Student: What surface does the binder cover? The target is a Rieske domain-containing protein from a Cyclobacteriaceae bacterium: MIVKLFSSKKEAIEEVPKGTTRKLVVKNKGYLLIHSNQGFSVSDELCPHQHESLSKGNLNGFNEIICPLHEYRFNLKTGVESANKCSHLTLYQIAVKSDGLYIEI

The starting design is an 81-residue minibinder: QIRQVHFSIAGFDEPEFRRLVRELRRRYPGALIVLRIATDDDAAQARIESILQEEGAENVAVIFPPESLADRYRSIAEILQ

Predicted structure:
């Protein structure tokens, strides 16, 4: 399923500045739109370890999102947890176009 | 494929939100209704999710307000190097 979130690249950047996230609920499932230094990523909202919301997490300089509960770090290009001690975070395809930001979930 | 219609909502009032969801679903049948909601209250956000489940509103998507993620820690690998 393809969802258009914003009507231009400019709007997407204005609405989700670098270093911020927005929580999305689509078909009663939570997702997280993340604007890191490496660009936009979309993941499941919940950490795969114990289902803590990543919306209250942190970013670091290695393009990782950090779960606030046990500080597991997930790479935003691969979803892989840095120490291989936890299931990977599911990432979804995202396209940033001049006419909008689109996600495939 | 699926028609999408977008609306911005400045706040959250539960009876008004329920009426809005029902009206938009009636007006835009078969469409994905995308709501950008300005509430940053965690309890209000949880109520919105519960209401969507109660209403069977699987054709409704919600975009919540932005949150800033602070870079509070270097990675453990950086610290231990």
């Amino acid at each position: 399923m393809i969802v258009k979130l914003f009507s231009s690249k400019k709007e997407a950047i204005e609405e989700v500045p670098k270093g911020t996230t927005r929580k999305l609920v689509v078909k009663n499932k939570g997702y997280l739109l993340i604007h890191s230094n490496q660009g936009f990523s979309v993941s499941d909202e919940l950490c795969p370890h114990q289902h803590e919301s990543l919306s209250k997490g942190n970013l670091n300089g290695f393009n990782e999102i950090i779960c606030p509960l046990h500080e597991y770090r997930f790479n935003l290009k691969t979803g892989v947890e840095s120490a291989n001690k936890c299931s990977h975070l599911t990432l979804y395809q995202i396209a940033v176009k001049s006419d909008g930001l689109y996600i495939e979930i | 494929q699926i028609r999408q219609v977008h609306f911005s909502i400045a706040g959250f009032d539960e009876p008004e939100f329920r009426r809005l969801v029902r009206e938009l679903r009636r007006r835009y049948p078969g469409a994905l209704i995308v709501l950008r909601i300005a509430t940053d209250d965690d309890a209000a956000q949880a109520r919105i999710e519960s209401i969507l489940q109660e209403e069977g509103a699987e054709n409704v998507a919600v975009i919540f307000p932005p949150e800033s993620l602070a870079d509070r820690y270097r990675s453990i690998a950086e610290i231990l190097q």

Tutor: It lies along the target's N-terminal strand and the strand running through Lys23 and Val25, pairing backbone with backbone at the latter. It also reaches a helix carrying Glu11 and Glu15, and a patch around Leu59. All structures and outcomes here are computed, not measured.

Student: The first trial is R36Q. The binder's Arg36, on its second strand, rests on the target's Phe6 and forms salt bridges with Glu11 and Glu15, though it lies near Arg22. What outcome is expected?

Tutor: Probably diminished binding. Gln36 hydrogen-bonds to Glu15, but the salt bridges and Phe6 packing go, and the binder shifts. This acidic spot seems to favor a long, positive side chain.

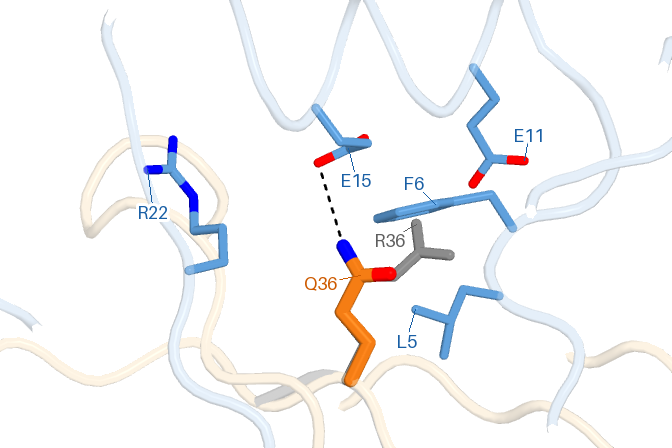
R36Q near the target's Phe6, Glu11 and Glu15, with the old side chain gray, the new one orange and target residues blue. The close-ups each come from a single predicted structure, whose polar contacts are dashed; the text follows the consensus of the predictions, so the two can differ.

Student: On the same strand, Leu32 packs against the target's Val3. Would L32I make the binder better or worse?

Tutor: Worse, by prediction. Ile32 contacts the target's Met1 instead, and the pose moves. Branching nearer the backbone may fit Val3 less well.

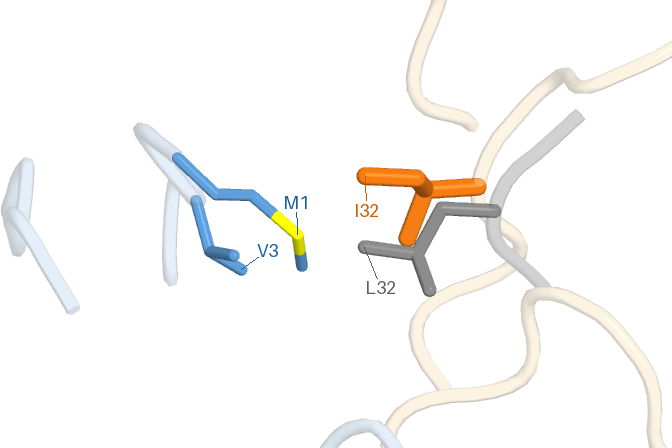
L32I beside the target's Met1 and Val3.

Student: Gln4, on the binder's first strand, hydrogen-bonds to the backbone of the target's Ile2 and Lys4. Would Q4I leave binding unaffected?

Tutor: No, predicted binding drops. Ile4 packs on the target's Val3, but its side chain cannot hydrogen-bond, and the binder shifts. An exposed strand edge likely prefers a polar partner.

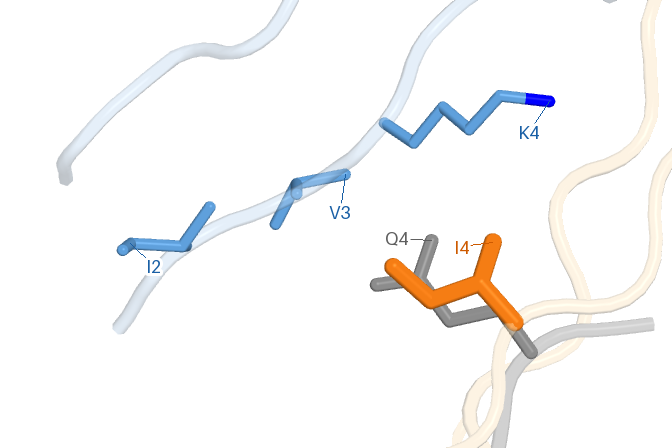
Q4I beside the target's Ile2, Val3 and Lys4.

Student: Glu78, in the binder's last helix, has no steady target contact. With E78M, would it hold on more firmly?

Tutor: No, about as firmly as before in the model. Met78 makes no lasting contact either, which probably explains the indifference.

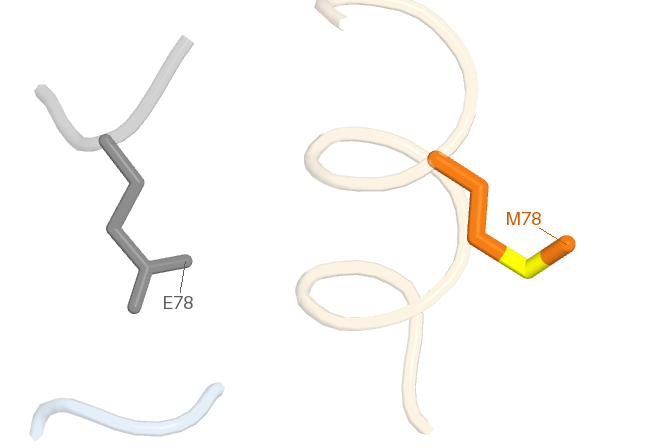
E78M, with the old binder overlaid on the new pose and no target residue close enough to draw.

Student: Leu69, in the binder's third helix, packs against the target's Thr21, Gly57, Asn58, Leu59 and Ile65, and its backbone bonds to Gly19. What is the verdict on L69R?

Tutor: Strongly unfavourable; predicted binding falls a long way. Arg69 finds no steady contact, and the binder repositions. A charged group probably cannot settle into the partly hydrophobic patch that leucine occupies.

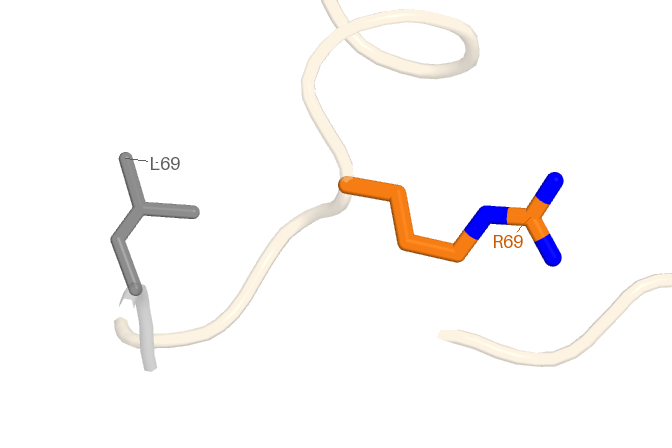
L69R, with the old binder overlaid on the new pose and no target residue close enough to draw.

Student: Its neighbour Ser68 only grazes the target's Gly19 and Thr20. How does S68A change affinity?

Tutor: It is predicted to lower it. Ala68 has no steady contact, and the binder's Leu69 loses Gly57 and Asn58. Serine's hydroxyl may help position this helix, though that is a guess.

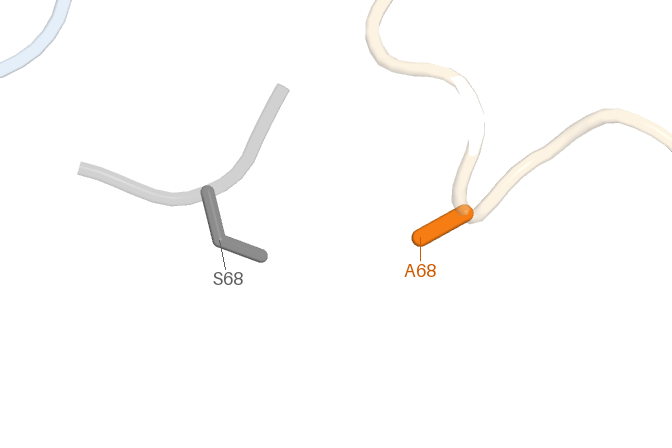
S68A, with the old binder overlaid on the new pose and no target residue close enough to draw.

Student: Glu49, in the binder's second helix, forms a salt bridge with the target's Lys23 and packs on Val25, near the target's Glu45. What is expected of E49Q?

Tutor: Probably improved binding, so the working design now carries it. Gln49 hydrogen-bonds to Lys23 and keeps Val25, plausibly escaping repulsion from Glu45. The pose also shifts, bringing the binder's Pro65, Pro66 and Leu69 against the target's Glu15, so the gain may not be purely local.

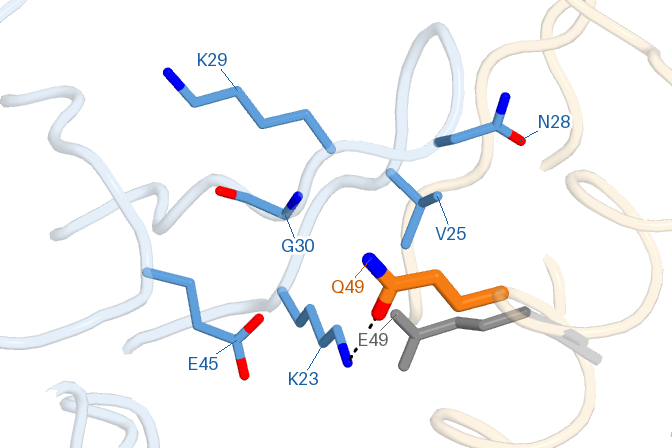
E49Q among the target's Lys23, Val25, Asn28 and Glu45.

Student: Further along that helix, Leu52 just brushes the target's Val25 and Asn28. Would L52H be better or worse?

Tutor: Neither, as modelled, so leucine stays. His52 packs on Val25, Lys27 and Asn28 and hydrogen-bonds to Asn28. However, the binder's Gln49 loses its bond to Lys23, and such losses may cancel the gains.

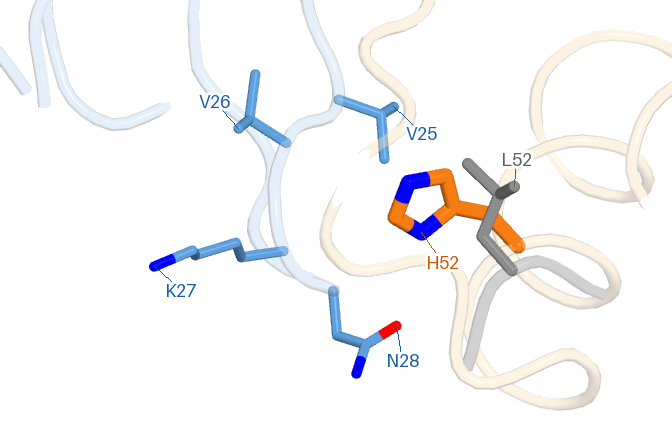
L52H beside the target's Val25, Lys27 and Asn28.

Student: Ala61, on the binder's third strand, now lightly touches the target's Val3, Val25 and Val26. Would binding be unaffected by A61V?

Tutor: No, it is expected to drop. Val61 packs on Val3 and Val26, but the binder's Pro65 and Pro66 lose Glu15. Extra bulk between the paired strands may disturb the fit further along.

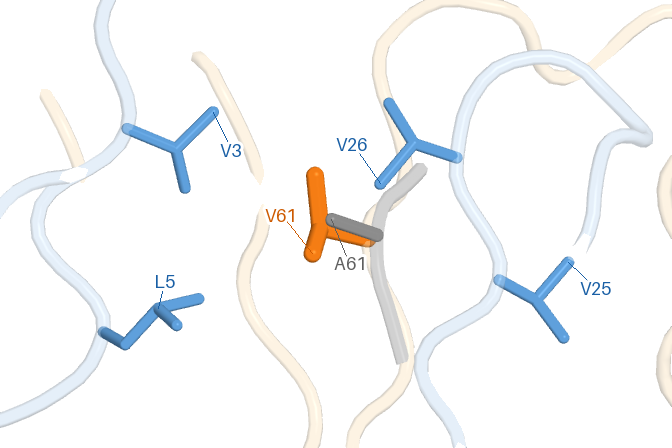
A61V among the target's Val3, Leu5, Val25 and Val26.

Student: Pro65 ends that strand and rests on the target's Glu15. Would P65R give a firmer hold?

Tutor: No, the predicted hold is about the same. Arg65 forms a salt bridge with Glu15, packs on Phe6 and bonds to Leu5's backbone. Meanwhile the binder's Arg36 loses its own bond to that backbone, so the arginines may be competing.

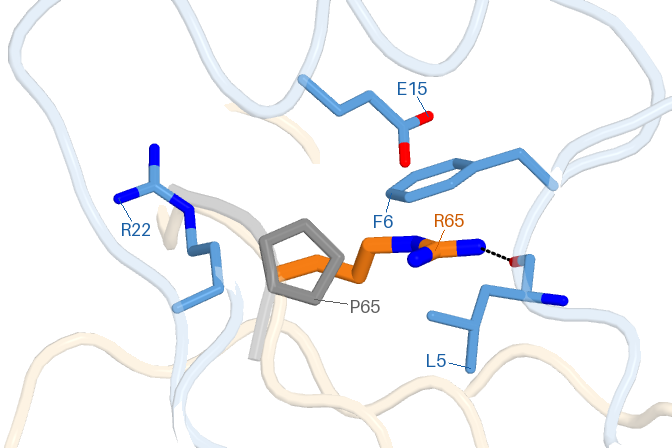
P65R near the target's Leu5, Phe6, Glu15 and Arg22.

Student: In the working design, Leu69 also leans on the target's Glu15. What verdict does L69Y get?

Tutor: Neutral; computed binding is flat. Tyr69 keeps that packing and bonds to the backbone of the target's Glu14, while the binder's Arg72 loses a salt bridge to Glu14. It looks like an even trade.

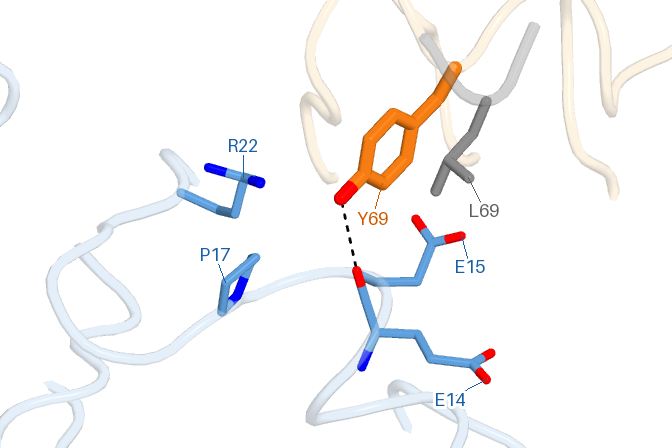
L69Y beside the target's Glu14, Glu15 and Pro17.

Student: Val60, on the binder's third strand, makes only glancing contact with the target's Val25, Val26 and Lys27. What does V60L do to affinity?

Tutor: It lowers it sharply, by prediction. Leu60 gains a backbone bond with Lys27, but the pose shifts, and the binder's Asp42 and Gln49 lose the target's Lys56 and Lys23. Valine favors strands and may keep this one properly seated.

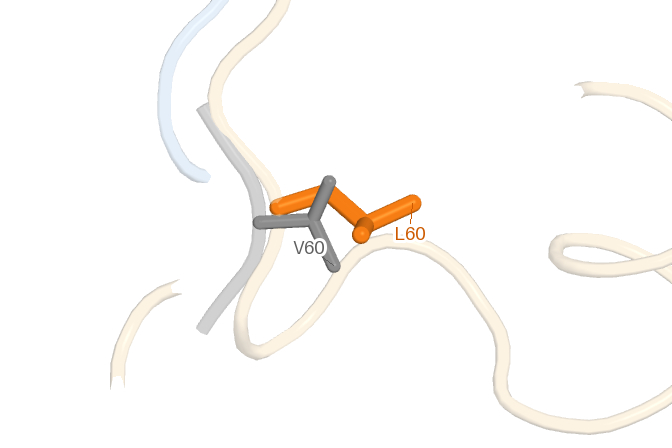
V60L, with no target residue close enough to draw.

Student: Back at Leu52, with its faint contact to the target's Val25 and Asn28, what is expected of L52V?

Tutor: Probably much diminished binding. Val52 has no steady target contact, yet little else changes, so the contacts do not explain a drop this large. Valine's poor fit in helices could contribute.

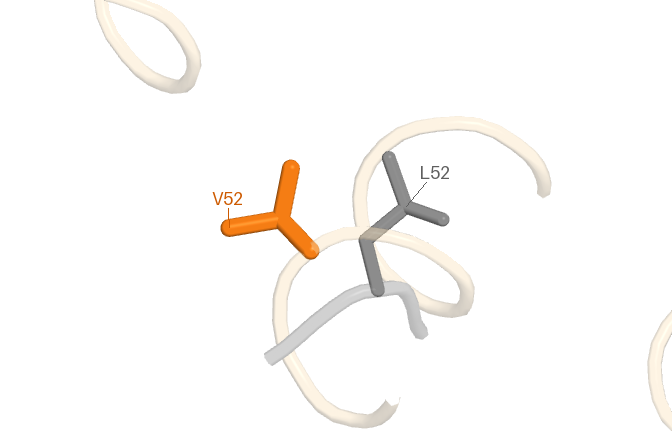
L52V, with the old binder overlaid on the new pose and no target residue close enough to draw.

Student: Would P65Q, replacing the proline against the target's Glu15, be better or worse?

Tutor: Better in the prediction, and it joins E49Q in the working design. Gln65 hydrogen-bonds to both Glu15 and the target's Arg22. An amide can donate to the acid and accept from the base, which may be its advantage over proline and arginine. The binder's Gln45 also takes over the Lys23 bond from Gln49.

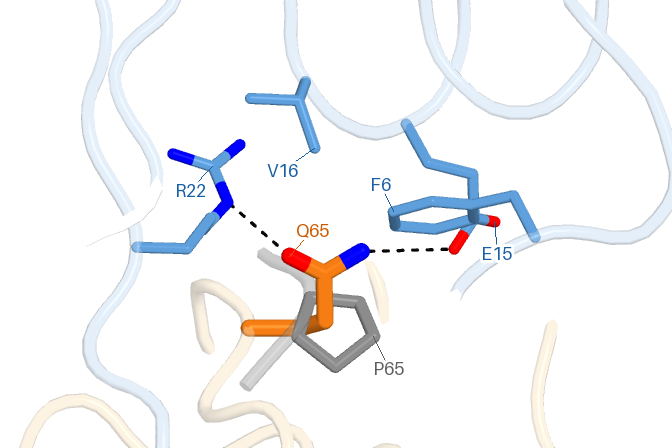
P65Q among the target's Phe6, Glu15, Val16 and Arg22.

Student: Leu52 now only skims the target's Asn28. Would L52R leave binding as it is?

Tutor: No, modelled binding drops steeply. Arg52 merely grazes the target from Val25 to Asn28, and the binder's Arg36 and Tyr73 lose their bonds to Glu15. Positive charge near the target's Lys27 may be unwelcome, but the cause is uncertain.

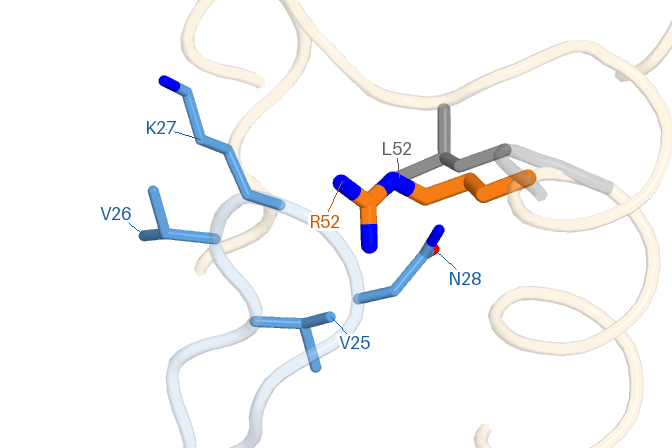
L52R beside the target's Val25, Val26, Lys27 and Asn28.

Student: Gln65 links the target's Glu15 and Arg22. Would Q65W hold on more firmly?

Tutor: No, far less firmly, according to the model. Trp65 packs on Phe6, Glu15, Val16 and Arg22 and still bonds to Glu15. But the hydrogen bond to Arg22 disappears, as does the one from the binder's Tyr73 to Glu15. The ring probably crowds a polar site.

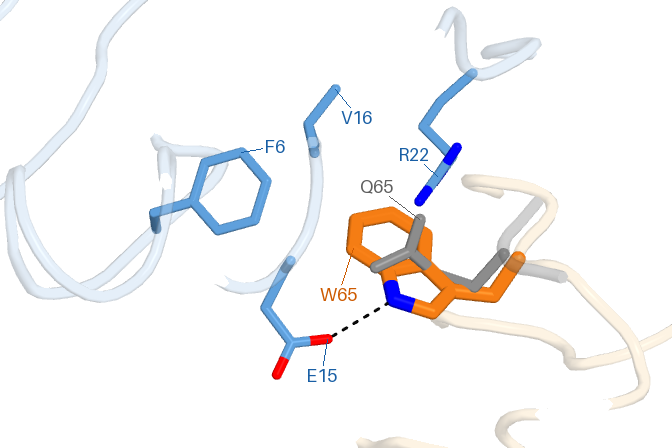
Q65W among the target's Phe6, Glu15, Val16 and Arg22.

Student: Pro66, in the following loop, packs on the target's Arg22. What is the verdict on P66V?

Tutor: Neutral; predicted binding hardly moves. Val66 touches Arg22 only faintly, suggesting that this packing contributes little. Proline stays.

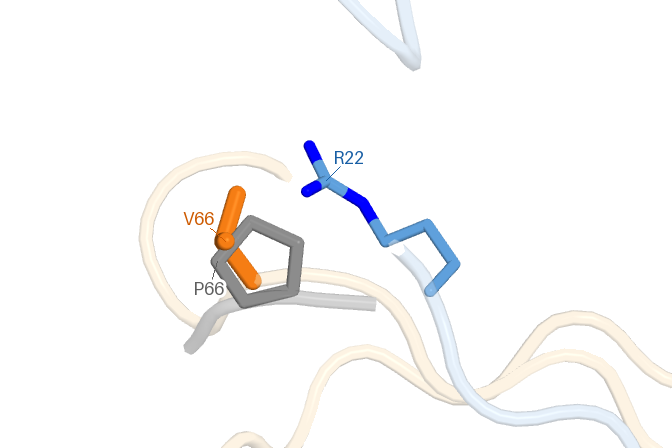
P66V beside the target's Arg22.

Student: Which design comes out best overall?

Tutor: The one with the mutations E49Q/P65Q, which is predicted to bind far better than the start, with a confidently modelled interface: QIRQVHFSIAGFDEPEFRRLVRELRRRYPGALIVLRIATDDDAAQARIQSILQEEGAENVAVIFQPESLADRYRSIAEILQ

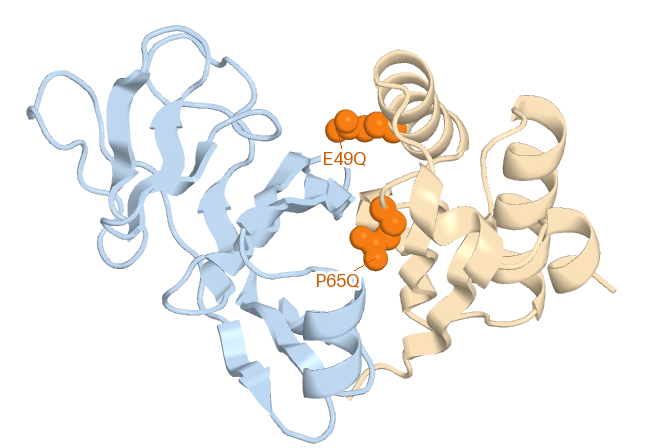
The final complex, with the target pale blue, the binder pale orange and the side chains that differ from the start as orange spheres.

Student: So what does this target want from a binder?

Tutor: The predictions favor a binder strand whose Val62 and Phe64 pair with the backbone of the target's Val25 and Lys23, with Ile63 packed on Leu5 and Leu24. On that strand they prefer valine at 60 and a small alanine at 61. Along the target's first strand, they favor the binder's polar Gln4 for the backbone and Leu32 for Val3.

For the target's charged surface, they favor arginine at binder position 36, facing Glu11 and Glu15. Neutral amides do best where opposite target charges lie together: Gln49 near Lys23 and Glu45, and Gln65 between Glu15 and Arg22. Leucine or tyrosine serves at 69, and leucine or histidine at 52.

They argue against more bulk at 60 or 61, tryptophan at 65, valine or arginine at 52 and, at least in the starting pose, alanine at 68 or arginine at 69. Extra contacts at one position often bring no predicted gain when others are lost elsewhere.